Side-chain replacements in a minibinder against a DUF4430 protein

The target was a DUF4430 domain-containing protein from Rhodobacterales. Its site combined a nonpolar patch, surrounding loops and an acidic helix.

Target sequence: MKQICLSIAIIFSAGALQAGQFCELDGTEMFSCTLKGGTRGIELCNAVWADGAKAAYGFFKSNGTVEKEILQDMATLTAMPWNGMGNFMNESVTFDGGGGYAYEVWWGTERAAGATEMGGINVLKDGALIADIPCDEGSVTSDLTSLIELIEAAQ

Starting minibinder, 93 residues: DLEPYAKLASYQLRAAARMQGHRSSVEIQRAEADGKPYIIVALELDDGRVHAVIVARDPDGDVRYYFFDSNGELVLIIDPSAPLADEVRDYLQ

The binder's first helix lay across target Trp82, Met89 and Trp107, reaching Ala113 and Glu117 on one side and Glu149 on the other. All structures and binding effects described here were computed, not measured. Each trial modified the best design so far, called the current lead.

Trial 1 made Glu44Arg in the binder's second strand, where glutamate had no lasting target contact. Set against the starting design, its predicted binding was superior, and it became the current lead. Arg44 lay against target Phe12, so the gain may have come from arginine's ability to pair with an aromatic ring.

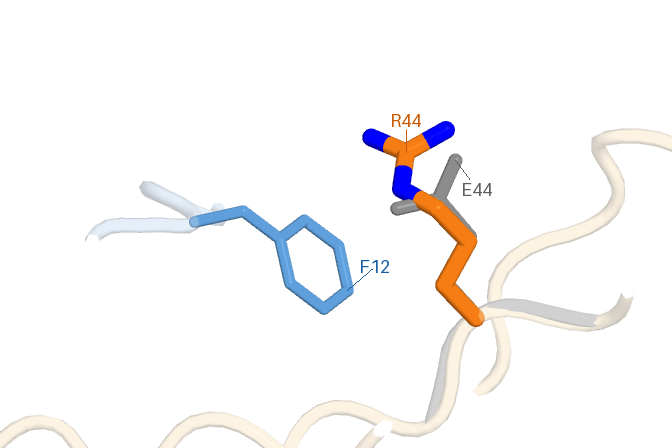
Glu44Arg beside target Phe12, with the old binder laid onto the new pose, the old side chain gray, the new one orange and target residues blue. Throughout, dashed lines are the polar contacts of just the one model drawn; a bond that most other predictions lack is treated as absent in the text.

Trial 2 made His51Tyr in the binder's third strand, at a residue with no steady hold on the target. Modelled association was favored over the current lead, and the replacement was kept. Tyr51 made no steady contact either, so the contacts did not explain the gain.

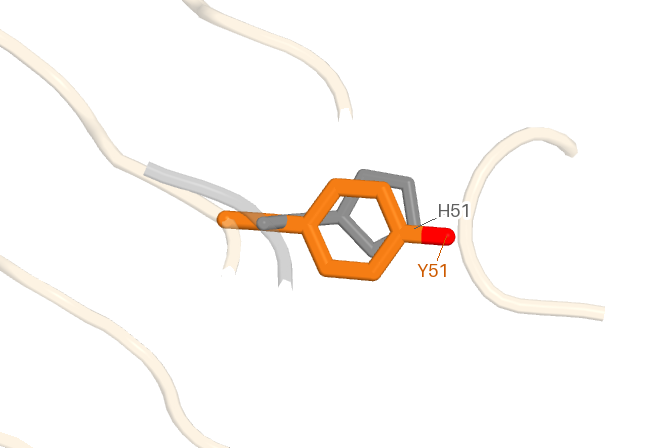
His51Tyr, with no target residue close enough to draw.

Trial 3 combined Arg18Leu and Ala85Gly. In the binder's first helix, Arg18 touched target Pro81 and formed a salt bridge with Glu152; in its second, Ala85 grazed target Gly84. The predicted call was far worse, and both were dropped. Leu18 met target Ile148 and Glu149, Gly85 lost touch, and binder Leu8 and Tyr38 left target Met89 and Leu6, respectively. The missing salt bridge was a likely cause, though glycine may also have loosened its helix.

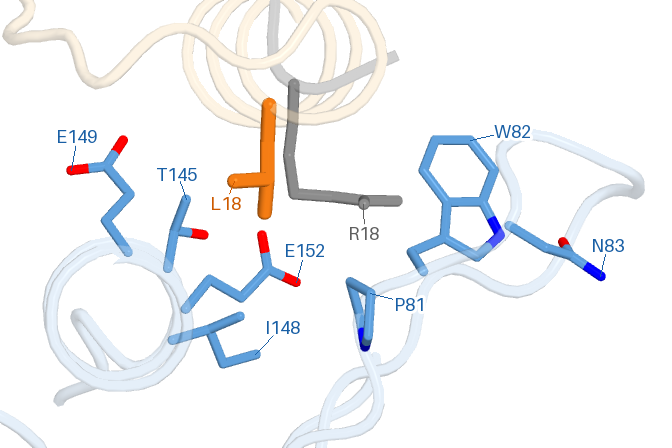
Arg18Leu near target Pro81, Ile148, Glu149 and Glu152.

Trial 4 paired Leu43Lys with Arg44Tyr in the binder's second strand, where Leu43 brushed target Phe12 and Arg44 rested on it. Predicted affinity was severely compromised, and the lead stood. Neither new residue held the target, and the pose shifted, bringing binder Met19 onto target Gly84 but costing contacts with target Glu117 and Glu149. Either replacement could have been responsible.

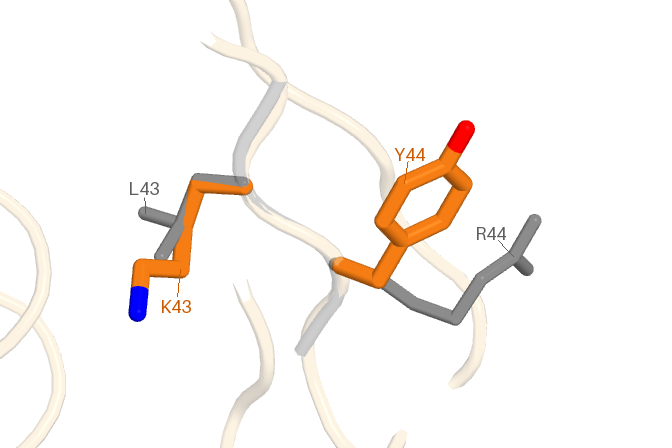
Leu43Lys and Arg44Tyr, with the old binder laid onto the new pose.

Trial 5 made Gln12Met and Ser24Tyr. Binder Gln12, in the first helix, sat against target Trp82 and Arg111, while first-strand Ser24 had a backbone hydrogen bond to target Glu149. Against the current lead, computed binding was far inferior, and the pair was discarded. No reliable pose emerged, leaving no contacts to interpret.

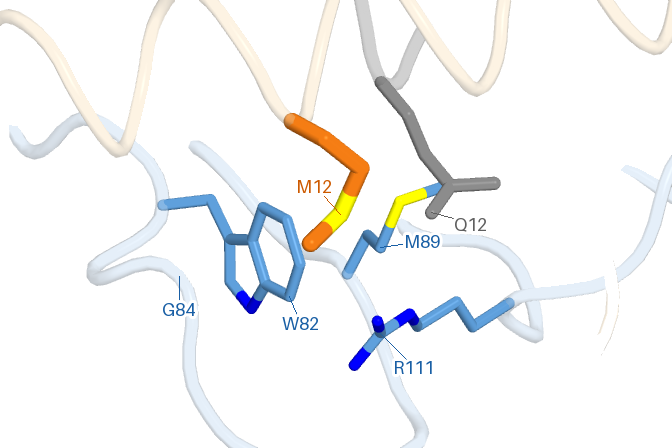
Gln12Met with target Trp82, Gly84, Met89 and Arg111.

Trial 6 combined Pro4Leu, where proline met target Ala113 near the start of the binder's first helix, with Leu43Ser, where leucine brushed target Phe12. Predicted association was strongly disfavored, and neither was kept. The binder could not be placed with confidence. Both polar replacements of Leu43 had accompanied large losses, hinting at a role in the fold, but neither was tested alone.

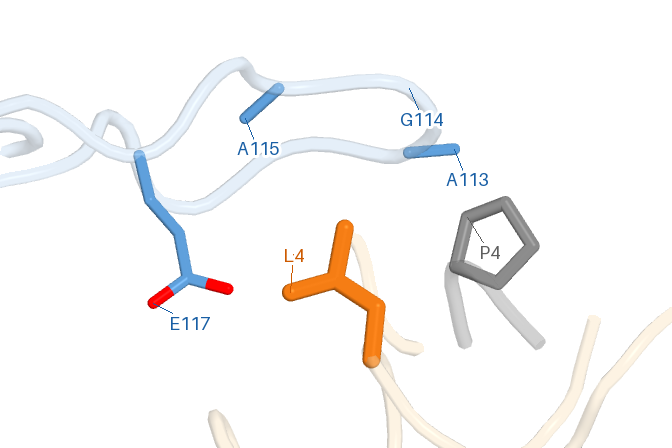
Pro4Leu with target Ala113, Gly114, Ala115 and Glu117.

Trial 7 made Ile54Val in the binder's third strand, where isoleucine lightly touched target Ile4, Leu6 and Ile8. The computed call was no clear difference, so Ile54 stayed. Valine still grazed target Ile4 and Ile8, while both it and binder Tyr38 lost target Leu6. Those contacts apparently mattered little.

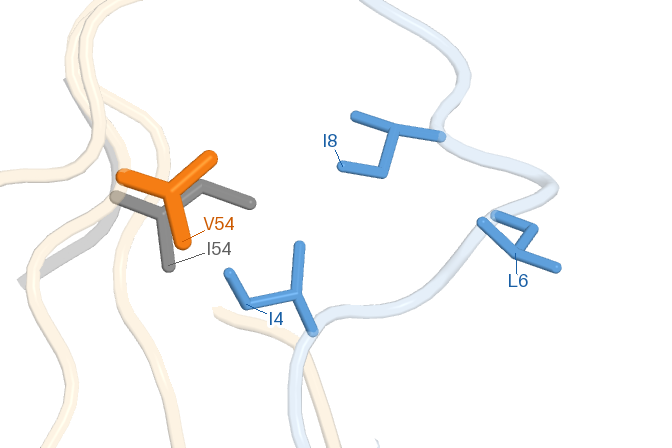
Ile54Val with target Ile4, Leu6 and Ile8.

Trial 8 made Tyr11Arg and Gln20Asn in the binder's first helix. Tyr11 lay on target Met89 and Trp107 and hydrogen-bonded to Glu117; binder Gln20 had no steady partner. Predicted affinity improved, and both were carried forward. Arg11 kept the nonpolar contacts, formed a salt bridge with target Glu117 and hydrogen-bonded to the backbone of target Ser142. Binder Met19 also settled onto target Gly84, while Asn20 stayed free. Arginine's long stem and charged tip plausibly suited this boundary between nonpolar and acidic surface, although its contribution was not isolated.

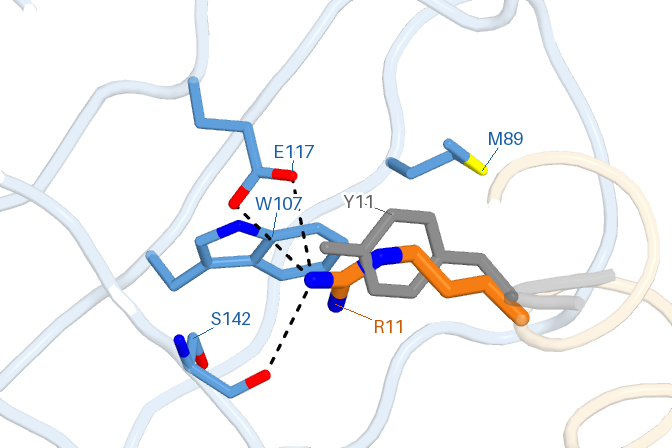
Tyr11Arg with target Met89, Trp107, Glu117 and Ser142.

Trial 9 paired Gln12Ser, at the contact with target Trp82 and Arg111, with Leu76Lys, at a fifth-strand binder position lacking steady target contact. Modelled binding was inferior to that of the current lead, which was retained. Ser12 only grazed Trp82, and Lys76 found no partner. Serine was probably too short to fill glutamine's place, though the lysine may have contributed.

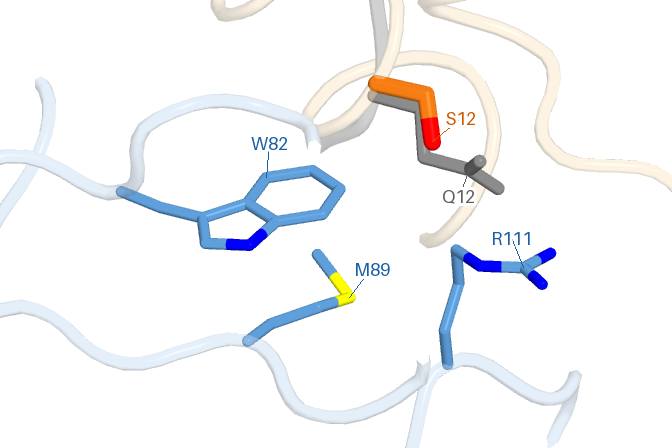
Gln12Ser with target Trp82, Met89 and Arg111.

Trial 10 made Met19Phe late in the binder's first helix, where methionine rested on target Gly84. Computed association was disfavored, and Met19 stayed. Phe19 merely brushed target Asn83, suggesting that a rigid ring followed this loop less well than a flexible chain.

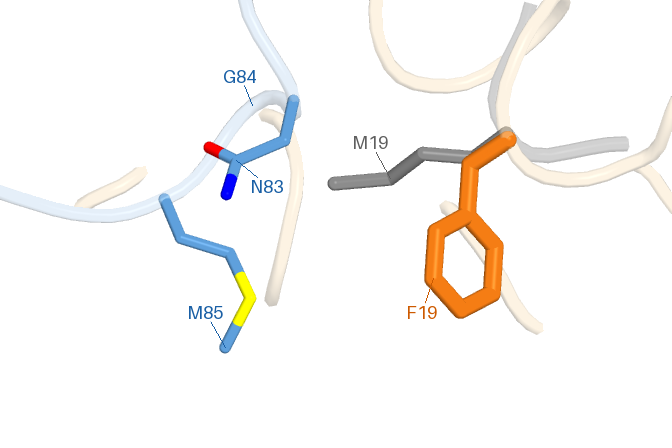
Met19Phe with target Asn83, Gly84 and Met85.

Trial 11 made Pro4Glu, at the binder's contact with target Ala113. The predicted call was far worse, and proline was retained. Glu4 touched both Ala113 and Gly114 of the target, so lost contact did not explain the result. Proline's rigidity may have helped set the start of the helix, which would also fit the variant containing Pro4Leu.

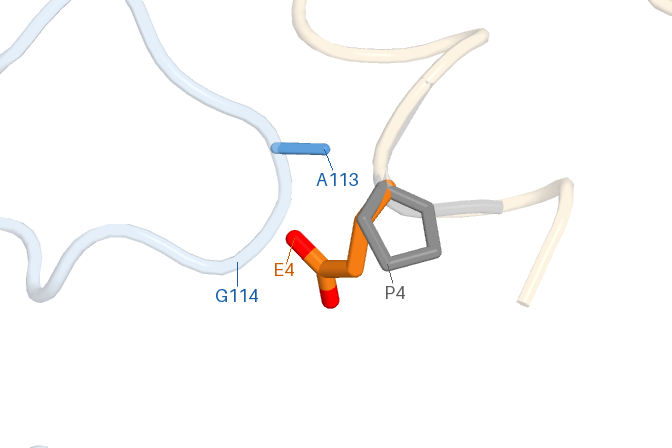
Pro4Glu with target Ala113 and Gly114, the old binder laid onto the new pose.

Trial 12 made Arg14Lys in the binder's first helix. Arg14 engaged the target helix, touching Thr145, hydrogen-bonding to Ser146 and forming a salt bridge with Glu149. Predicted affinity was compromised, and the lead stood. Lysine kept the Thr145 contact and the bridge but lost the Ser146 bond. The pose shifted: binder Arg23 gained a hydrogen bond to the backbone of target Glu152, while binder Arg11, Ser24 and Ala85 lost contacts. Charge alone seemed insufficient without arginine's branched hydrogen-bonding tip.

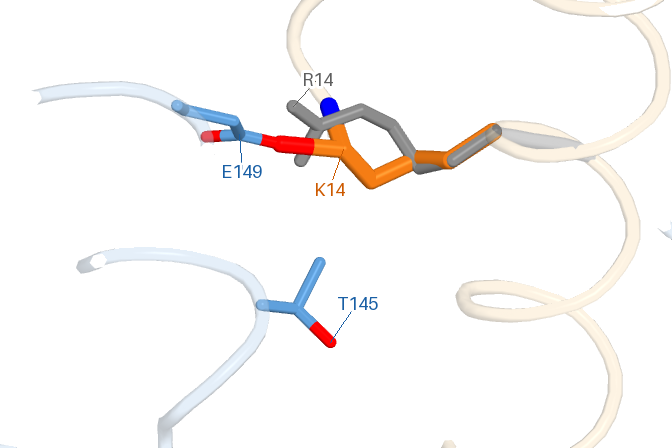
Arg14Lys with target Thr145 and Glu149, the old binder laid onto the new pose.

Trial 13 combined Gln29Ile in the binder's first strand with Leu74Phe in a loop; neither original residue steadily touched the target. Set against the current lead, predicted binding was superior, and both were adopted. The new residues also lacked steady target contacts, leaving the gain unexplained. Isoleucine's preference for strands or better internal packing by phenylalanine might have firmed up the fold.

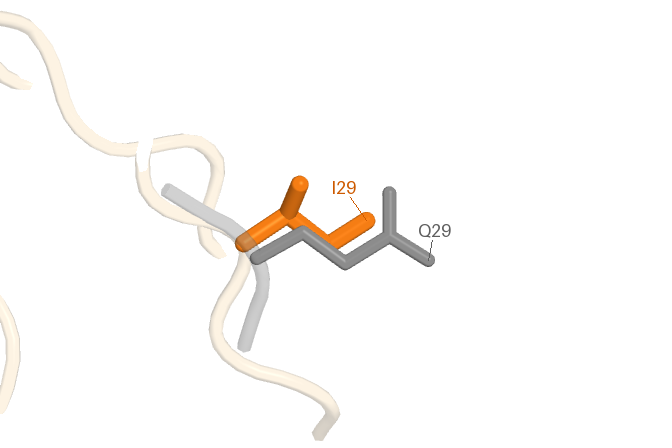
Gln29Ile, with no target residue close enough to draw.

Trial 14 made Arg14Glu, at the binder's link to target Thr145, Ser146 and Glu149. Modelled association was strongly disfavored, and Arg14 stayed. No dependable pose was found. Glutamate was probably repelled by target Asp143 and Glu149, consistent with a larger loss than lysine had caused.

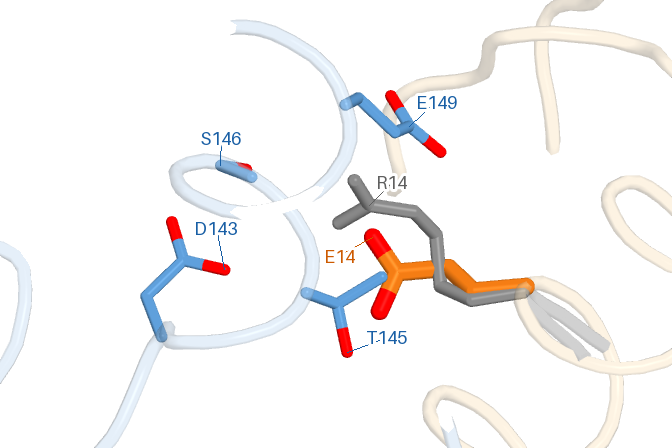
Arg14Glu laid onto the earlier design's pose, with target Asp143, Thr145, Ser146 and Glu149.

Trial 15 made Arg18Phe and Arg23His. Binder Arg18 touched target Pro81 and bridged to Glu152, while Arg23, in a binder loop, lay on target Glu149 and Ala153. The computed call was far worse, and both were dropped. In a shifted pose, Phe18 touched target Pro81, Ile148, Glu149 and Glu152, and His23 kept only Glu149. Broader packing apparently could not offset removing positive charge beside an acidic helix, though the replacements were not separated.

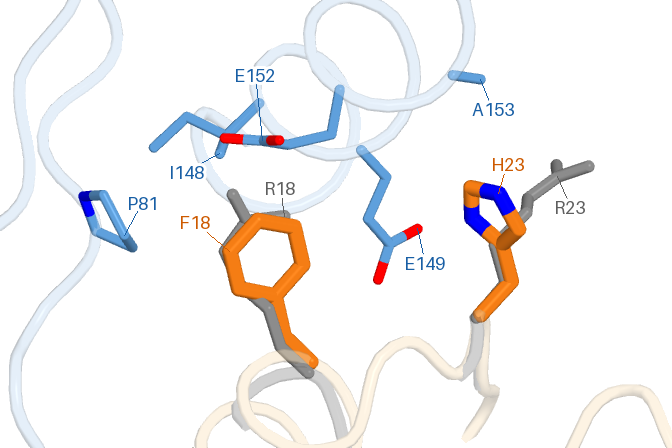
Arg18Phe and Arg23His with target Pro81, Ile148, Glu149, Glu152 and Ala153, the old binder laid onto the new pose.

Trial 16 made Arg18Tyr alone, at the same contact with target Pro81 and Glu152. Predicted affinity was compromised, and arginine was retained. The pose moved, with Tyr18 lying against target Pro81, Ile148 and Glu152 and hydrogen-bonding to that glutamate. Every variant at position 18 had given up the salt bridge and fared worse, suggesting that charge mattered more there than added packing.

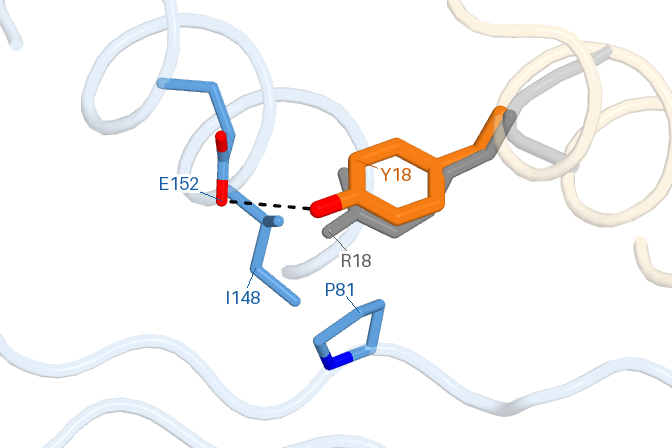
Arg18Tyr with target Pro81, Ile148 and Glu152, the old binder laid onto the new pose.

Trial 17 made Ser81Trp in a binder loop, where serine had a backbone hydrogen bond to target Arg111. Computed binding was essentially indistinguishable from that of the current lead, so Ser81 stayed. Trp81 kept the bond, which presumably depended little on the side chain.

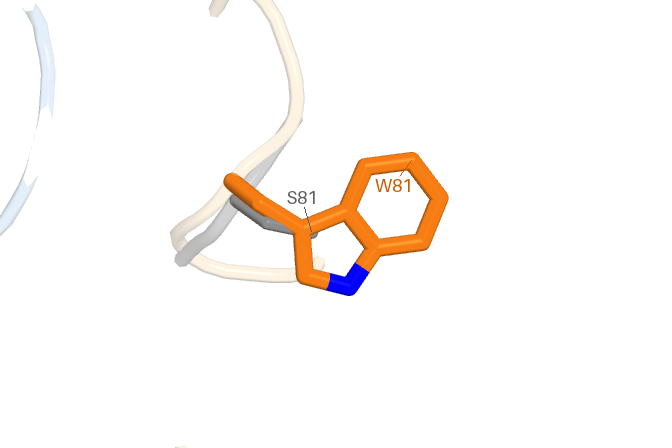
Ser81Trp, with no target residue close enough to draw.

Trial 18 made Lys7His and Leu8Trp in the binder's first helix. Lys7 formed a salt bridge with target Glu117, and Leu8 nestled against target Arg111, Ala112 and Ala113. Predicted association was strongly disfavored, and both were rejected. No trustworthy pose remained. Mostly neutral histidine may have given up the bridge, tryptophan may have crowded the target loop, or both.

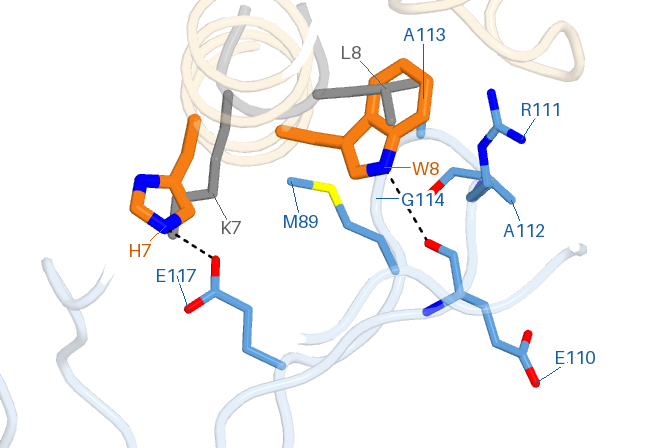
Lys7His and Leu8Trp near target Met89, Arg111, Ala112, Ala113 and Glu117.

The best design overall came from trial 13 and carried Tyr11Arg, Gln20Asn, Gln29Ile, Glu44Arg, His51Tyr and Leu74Phe. Its predicted binding was far better than that of the starting design, and its interface was confidently modelled.

Final sequence: DLEPYAKLASRQLRAAARMNGHRSSVEIIRAEADGKPYIIVALRLDDGRVYAVIVARDPDGDVRYYFFDSNGEFVLIIDPSAPLADEVRDYLQ

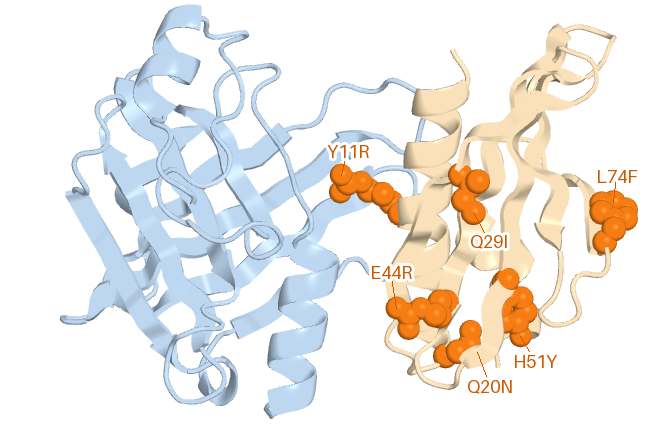
The final complex, with the target pale blue, the binder pale orange and side chains that differ from the start as orange spheres.

The predictions favored a binder whose first helix carried the interface and offered positive charge to the target's acids: Lys7 and Arg11 to target Glu117, Arg14 to target Glu149, and Arg18 to target Glu152. Single replacements supported arginine at 14 and 18, whereas the evidence at 7 and 11 came from pairs. Against the target's loops, they favored rigid Pro4 and flexible Met19 in the binder and, less certainly, medium-sized Leu8 and Gln12.

Elsewhere in the binder, positions 54 and 81 tolerated the replacements tried. Arg44, Tyr51 and the Ile29 and Phe74 pair were favored without appearing in the final interface, so positions outside it also merited attention. The predictions argued against acid at binder positions 4 and 14, lysine at 14, uncharged residues at 18 and phenylalanine at 19, and more tentatively against added bulk at 8, a short side chain at 12 and polar residues at 43.